# Substitutions in a minibinder against a mannose-6-phosphate isomerase domain protein

The target is a bacterial mannose-6-phosphate isomerase type II C-terminal domain-containing protein.

Target sequence: MLCPQVQRPWGSFQAMDSGERYQVKHITVKPGGRLSLQRHHHRAEHWIVVKGTARVTLEERSFLVSENQSTYIPIGALHRLENTGKIPLELIEVQSGSYLGEDDIERLDDVYARDNNG

Starting binder sequence: GLDFDEEEIRRHTFDEFLALFARLALRYRGDARALRNILREFRRLMRNRGFVARMTGPQRFTMRVVIRLLERLIERAE

Computed backbone of the complex, before any changes:
């Protein structure tokens, strides 16, 4: 049985698997959806685009990652995922690090109101 | 099915193989036979010295996660 999908104003995600030092999520972002600008102090991430095109903010850079490409988010790096296109963006996110708790998310601009407990 | 021969491995990047993994894992979720074929080929990829030499440390870690995830997906499909 798969873990349940978690709904967000920008789309949804579903955990595919997790281990001691990794977690893998399938993320879907609606057209025009944008996640908050954020950083993590204990994990890095690889983002692999499966469908659509992502606009990625990484520190002071902004660039596109299209289908069949990936990008790496180092530990501590300020980053944001955005779908500026007209179709759903789907990606696989591989998290790696010594601590993968959801309380390791520091949000700098909260595009949508969110409960920080979770 | 899937068969990563030496020419295929030489011609493609880490990013291209990682994206292929993501697409195949989503498509064949629940299909143990297909997932075993995929796992076999990704293990072959990780034993190729030329390919491994082209990867950074973080990239190698991510490929180990890919292998581990494929193993777990097979277990769930059986």
């Amino acid at each position: 049985m798969l873990c349940p999908q978690v709904q967000r104003p920008w789309g949804s995600f579903q955990a595919m698997d997790s281990g001691e030092r990794y977690q893998v999520k399938h993320i879907t972002v609606k057209p025009g959806g944008r996640l908050s600008l954020q950083r993590h102090h204990h994990r890095a991430e690889h983002w692999i685009v499966v469908k659509g095109t992502a606009r990625v903010t990484l520190e002071e850079r902004s660039f596109l990652v299209s289908e069949n490409q990936s990008t790496y988010i180092p530990i501590g790096a300020l980053h944001r995922l955005e779908n500026t296109g007209k179709i759903p963006l789907e990606l696989i996110e591989v998290q790696s690090g010594s601590y993968l708790g959801e309380d390791d998310i520091e949000r700098l601009d909260d595009v949508y109101a969110r409960d920080n407990n979770g | 099915g899937l068969d990563f021969d030496e020419e295929e491995i030489r011609r493609h990047t880490f990013d291209e193989f990682l994206a292929l993994f993501a697409r195949l894992a989503l498509r064949y979720r629940g299909d143990a036979r297909a997932l075993r074929n995929i796992l076999r080929e990704f293990r072959r990829l990780m034993r190729n010295r030329g390919f491994v030499a082209r990867m950074t440390g973080p990239q190698r870690f991510t490929m180990r996660v890919v292998i581990r995830l494929l193993e777990r997906l097979i277990e769930r499909a059986e």

All structures and binding outcomes here are computed predictions, with no measurements behind them.

## A22->F/L26->R

In binder helix 2, A22 rests on target I48 and I92, and L26 on target M16, H26, V50 and I92. The double mutant scores below the starting sequence. F22 keeps only target I92, while R26 trades its packing for a salt bridge to target E90. Lost nonpolar contact at either position may be responsible.

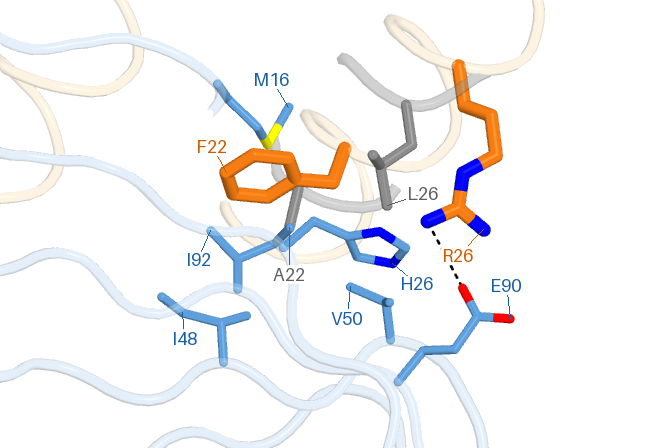
A22->F/L26->R, with old side chains gray, new ones orange and target residues, including M16, I48, E90 and I92, blue. Only one of the repeated predictions is pictured each time, with dashes for its possible hydrogen bonds; the discussion ignores those that don't recur across predictions.

## V66->L

V66, in binder helix 5, has no lasting contact with the target. Leucine comes out ahead in the prediction and enters the parent sequence. It grazes target I92, so its extra length may help fill the interface.

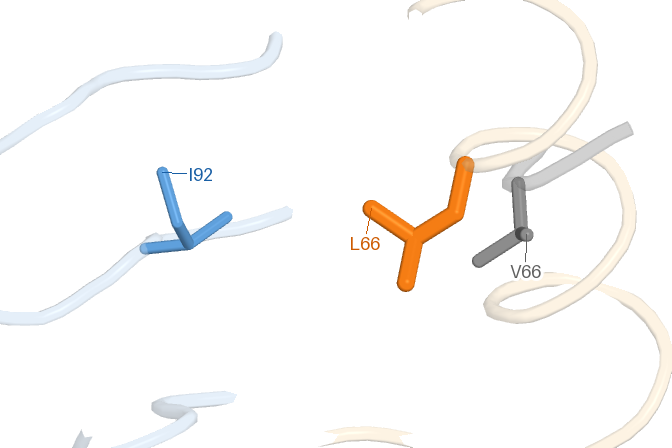
V66->L beside target I92.

## R29->Q

Binder loop residue R29 hydrogen-bonds to target Q14 and lies against target M16. The glutamine mutant is a better predicted binder and is carried forward. Q29 only brushes target L2 and M16, so the contacts do not explain the gain.

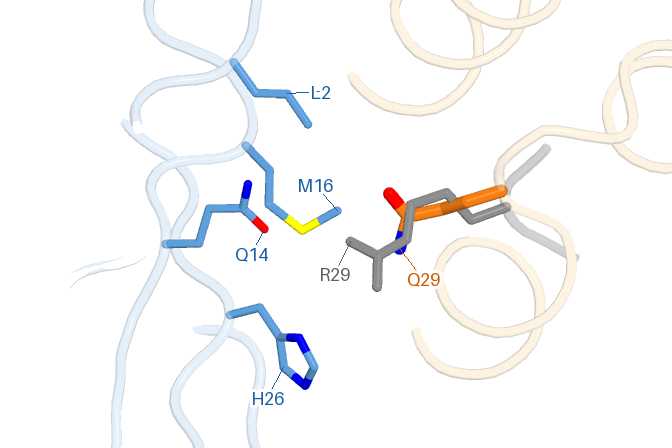
R29->Q near target L2, Q14, M16 and H26.

## F14->P/F21->A/F61->R

In binder helix 2, F14 grazes target H46 and F21 has no stable partner on the target; in helix 5, F61 sits against target Y22 and S96. The mutant scores above the parent sequence and replaces it. P14 and A21 make no lasting contact, R61 skims target Y72, and binder R76 gains a salt bridge to target D17. No single substitution can be credited.

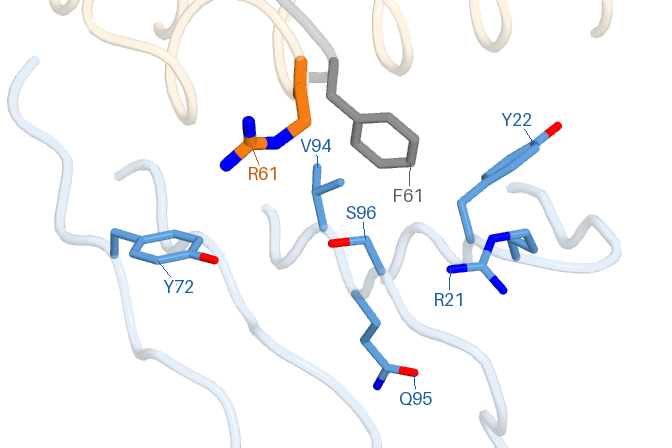
F61->R among target Y22, Y72 and S96.

## A22->Y/R23->V/L66->K

Binder A22 contacts target I92, and its neighbor R23 bonds to target E67, N68 and the V50 backbone. Binder L66 lightly touches target I48, I92 and V94. This mutant is far inferior by the score and cannot be placed reliably on the target. Crowding, lost polar bonds and a charge beside nonpolar residues are all plausible causes.

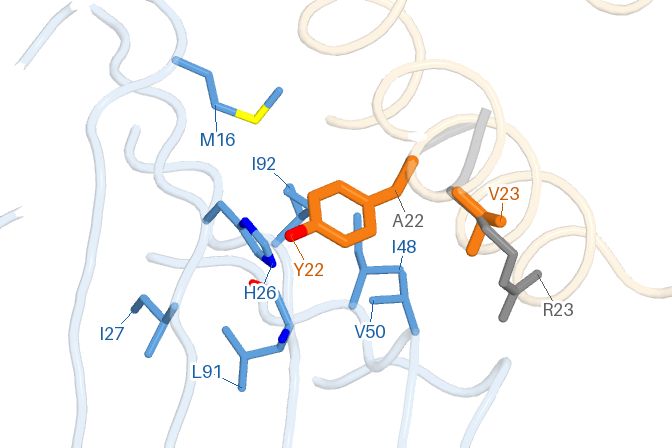
A22->Y/R23->V overlaid on the parent sequence's pose, near target I48, V50 and I92.

## R72->A/R76->T

Both helix 5 arginines contact target D17, and R76 also bonds to the target M16 backbone. Replacing them leaves the prediction about level, and the parent sequence stays. A72 just reaches target D17 and T76 target M1, suggesting that the arginine contacts are dispensable.

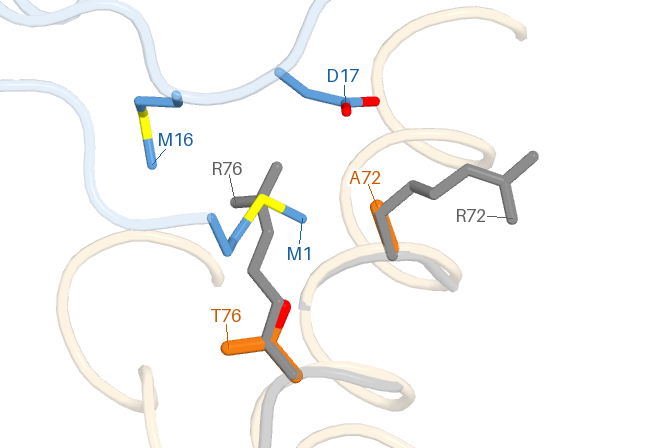
R72->A/R76->T near target M1, M16 and D17.

## L26->V

Binder L26 lies across the target's strands at M16, H26 and I92. Valine gives a poorer predicted binder. It meets the same residues, while binder L18 loses target I48. The shorter, β-branched side chain may fit this surface less snugly.

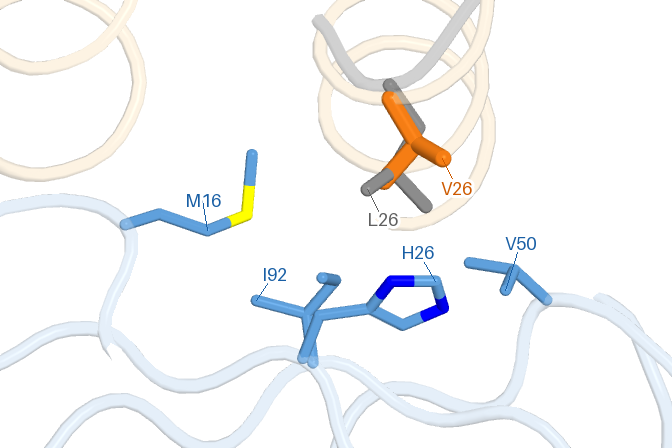
L26->V facing target M16, H26, V50 and I92.

## L26->E/L69->V/R72->P

Binder L26 covers target M16, H26 and I92; in helix 5, L69 touches target M16 and R72 target D17. The mutant comes out far behind in the prediction, and its pose shifts. E26 hydrogen-bonds to target H26 but approaches the like-charged target E90. V69 meets target D17 and V24, and P72 retains little contact. Charge repulsion and a proline within the helix could both contribute.

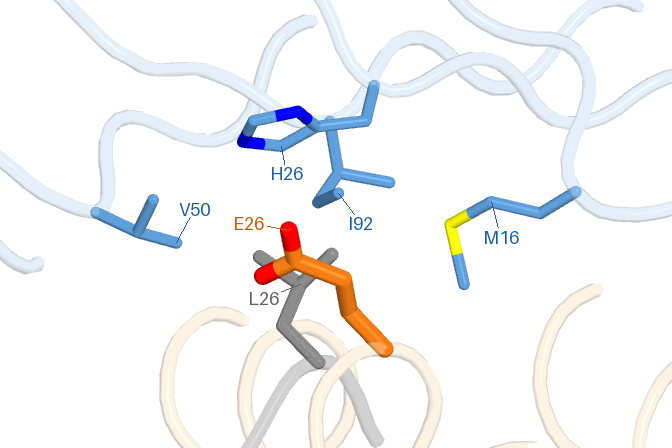
L26->E with target M16, H26, V50 and I92.

## T62->V/L69->F

T62, in binder helix 5, hydrogen-bonds to target H46 and nestles against target H46 and V94, while binder L69 touches target M16. The pair of substitutions scores far below the parent sequence. V62 touches only target H46, without the bond, and F69 spreads over target M16, D17 and V24. Several helix 2 contacts also disappear. Either the missing hydroxyl or the added bulk could be at fault.

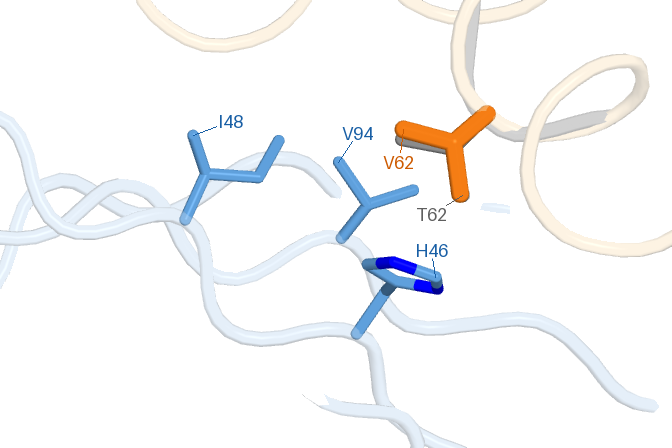
T62->V of the double mutant, beside target H46, I48 and V94.

## A22->L/L26->Y/R76->P

Binder A22 and L26 share target I92, L26 also covers target M16 and H26, and binder R76 bonds to target M16 and D17. The result is a much poorer predicted binder. L22 adds target I48 and V50, Y26 hydrogen-bonds to target H26 but leaves I92, and P76 disengages. The larger helix 2 residues may crowd the interface, though proline could also distort helix 5.

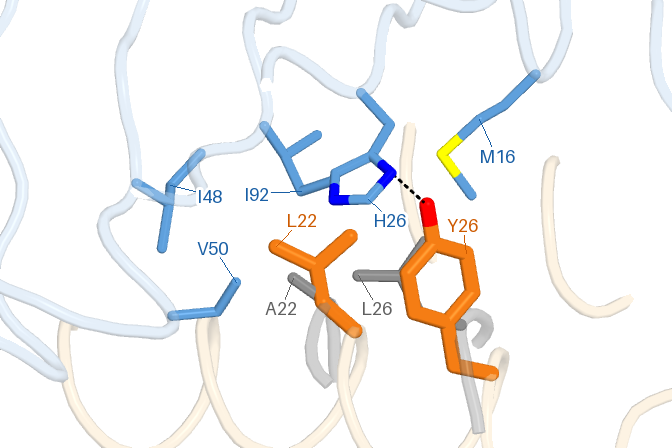
A22->L/L26->Y against target M16, H26, I48, V50 and I92.

## D15->G/R68->K/R72->T

In binder helix 2, D15 touches target Q69 and hydrogen-bonds to the backbone and side chain of target S70. In helix 5, R68 and R72 lean on target Y22 and D17, respectively. The mutant scores about even with the parent sequence and is not kept. G15 makes only faint contact, K68 retains target Y22, and T72 hydrogen-bonds to target D17, possibly offsetting the loss.

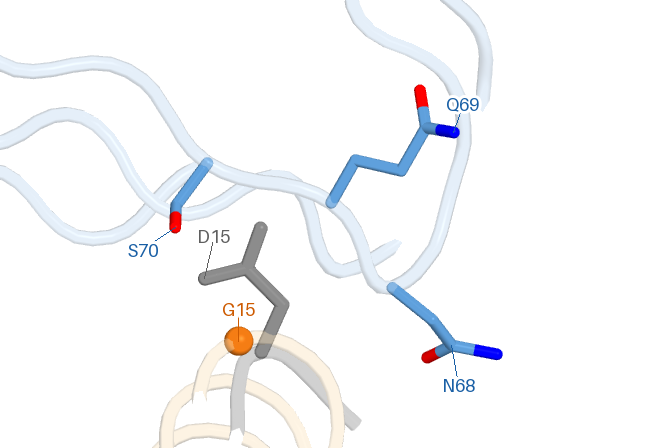
D15->G near target N68, Q69 and S70.

## T62->V

Here binder T62, with its hydrogen bond to target H46, is replaced alone. The mutant is far inferior by the score. Valine is similar in shape and still meets target H46 and V94, but cannot form the bond, and binder D15 and L18 lose contacts too. The hydroxyl therefore appears to anchor the interface.

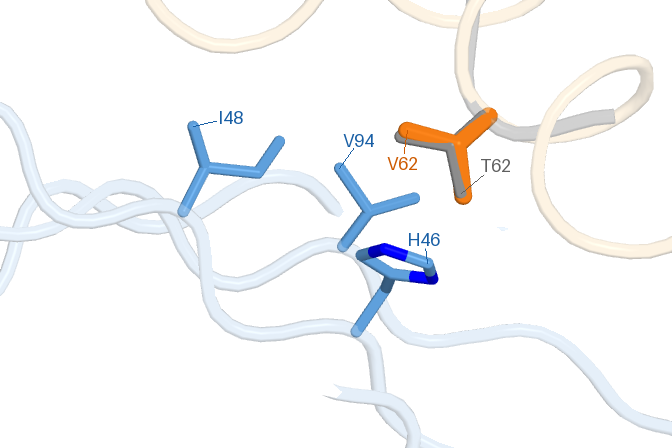
T62->V alone, beside target H46, I48 and V94.

## Q29->P

Binder loop residue Q29 has only a glancing contact with target M16. Proline makes little difference to the prediction, so glutamine stays. P29 has no lasting contact; binder R27 gains a salt bridge to target E90 while binder R76 loses its bonds, changes that may cancel.

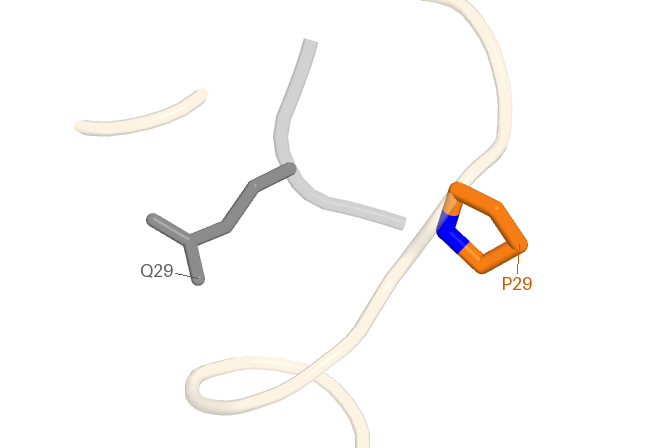
Q29->P with the old binder overlaid on the new pose and no target residue close enough to draw.

## E16->K

E16, in binder helix 2, just reaches target N68. The charge reversal scores on a par with the parent sequence and is not adopted. K16 makes the same light contact, suggesting that charge matters little here.

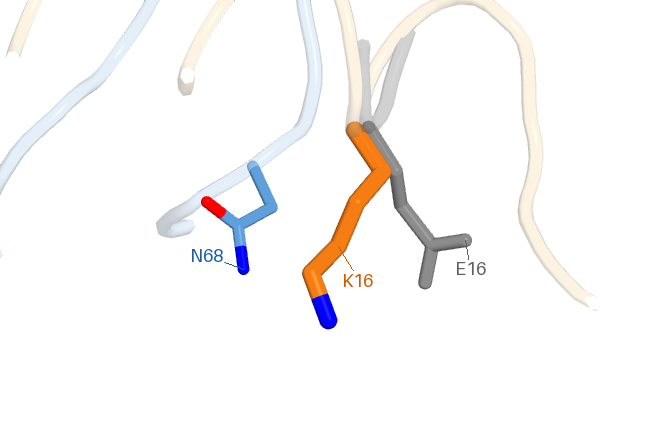
E16->K beside target N68.

## D15->S

Binder D15 contacts target Q69 and bonds to both the backbone and side chain of target S70. Serine comes out behind in the prediction. It keeps only the side-chain bond, and binder L18 loses target I48. A looser hold may contribute, although the tolerated glycine combination shows that aspartate is not always required.

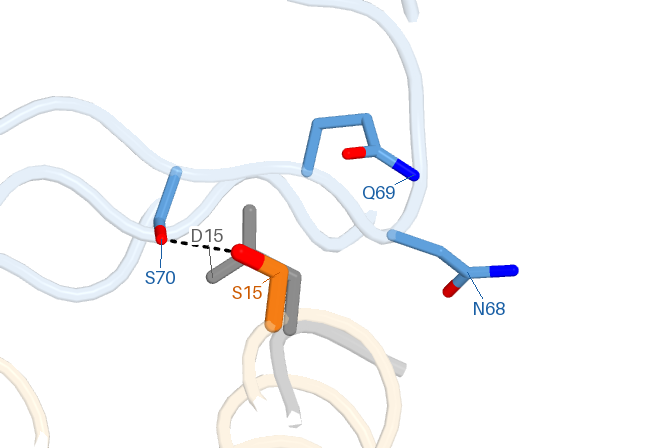
D15->S near target N68, Q69 and S70.

## D15->T/L26->K/R72->K

Binder D15 bonds to target S70, binder L26 covers target M16, H26 and I92, and binder R72 touches target D17. The mutant scores far below the parent sequence. T15 stays in contact without hydrogen bonds, and K72 retains target D17. K26 forms a salt bridge to target E90 but leaves M16 and I92. The losses at binder positions 15 and 26 may add up.

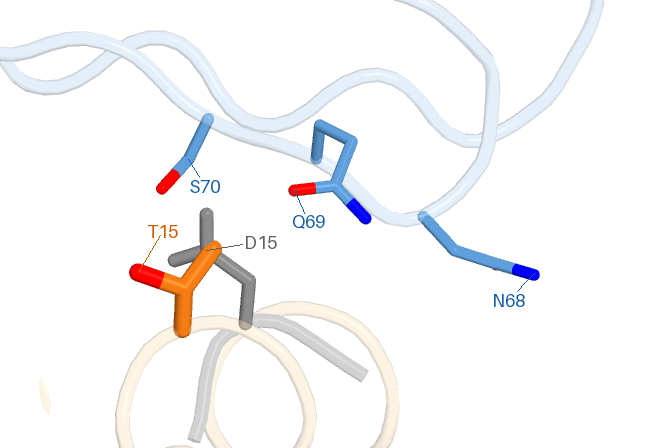
D15->T near target N68, Q69 and S70.

## D15->S/L26->M

These substitutions alter the binder's link to target S70 and its cover over target M16, H26 and I92. The mutant is a poorer predicted binder. S15 again keeps only its side-chain bond, while M26 preserves leucine's contacts and adds target V50. Serine alone fares similarly, so methionine may have little effect.

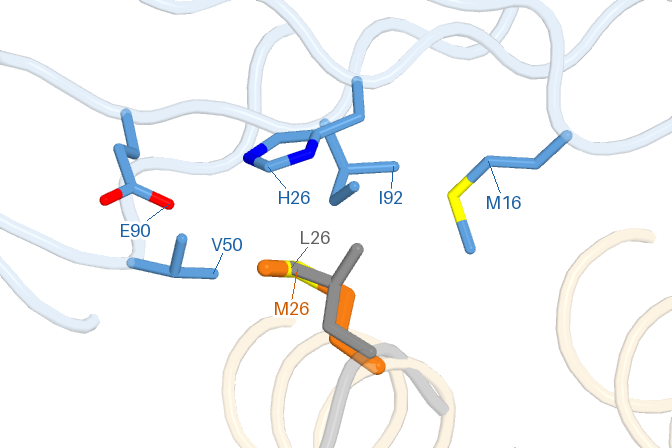
L26->M among target M16, H26, V50, E90 and I92.

## L26->Q

Glutamine puts an uncharged polar group where binder L26 meets target M16, H26 and I92. The prediction is essentially unchanged, and leucine stays. Q26 gives up target I92 but keeps M16 and hydrogen-bonds to target H26, which plausibly compensates.

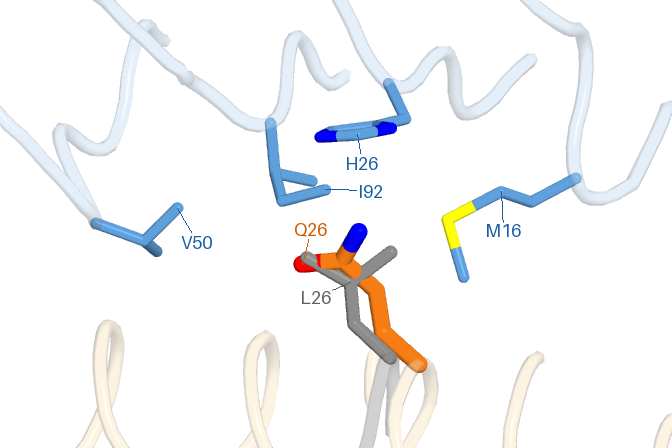
L26->Q facing target M16, H26, V50 and I92.

## E16->Y/R61->F

Binder E16 and R61 make marginal contact with target N68 and Y72, respectively. The mutant is superior by the score and becomes the parent sequence. Y16 lies against target N68, the restored F61 regains target Y22 and S96, and binder T62 adds target I48, although binder R76 loses its salt bridge. Broader aromatic packing probably helps, but the two substitutions cannot be separated.

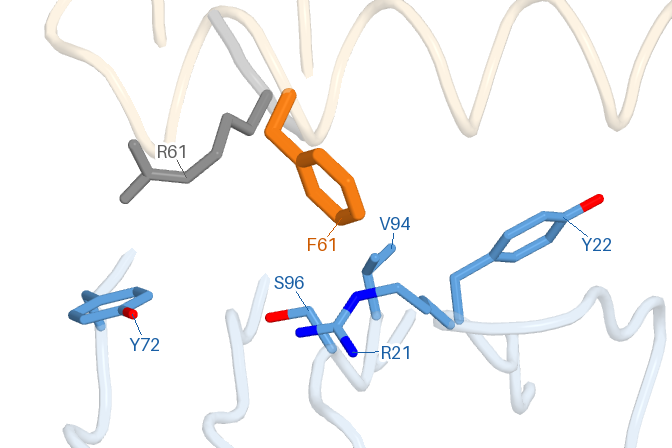
R61->F among target Y22, Y72 and S96.

## Resulting design

This last mutant is the best overall and a far better predicted binder than the start. It carries F14->P/E16->Y/F21->A/R29->Q/V66->L, and its interface is modelled with confidence.

Final sequence: GLDFDEEEIRRHTPDYFLALAARLALRYQGDARALRNILREFRRLMRNRGFVARMTGPQRFTMRVLIRLLERLIERAE

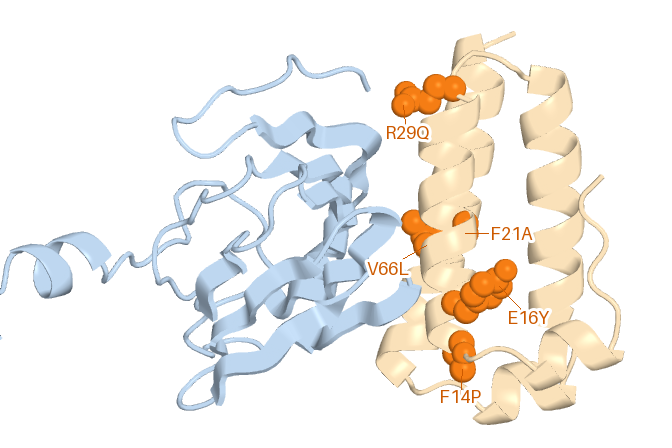
The final complex, with the target pale blue, the binder pale orange and side chains that differ from the start as orange spheres.

## What the predictions favor

The predictions favor two helices laid across the target's strands, with binder L18, A22, L26, T62, V65 and L69 covering a nonpolar patch formed by target M16, I48, I92 and V94. The clearest preference is threonine at binder position 62, whose hydroxyl bonds to target H46. Binder D15 and R23 add polar links to target E67, N68 and S70; aspartate outranks serine at 15, while R23 is never changed alone.

Binder position 26 suits an uncharged side chain with leucine's reach: glutamine serves, but valine falls short. Leucine at 66, glutamine or proline at 29, and aromatic rings at 16 and 61 together are also favored. The binder's arginines at 68, 72 and 76 appear replaceable.

Valine at binder position 62 is best avoided. On weaker evidence, drawn only from combined substitutions, so are bulky residues at 22, charges at 26 or 66, and prolines at 72 or 76.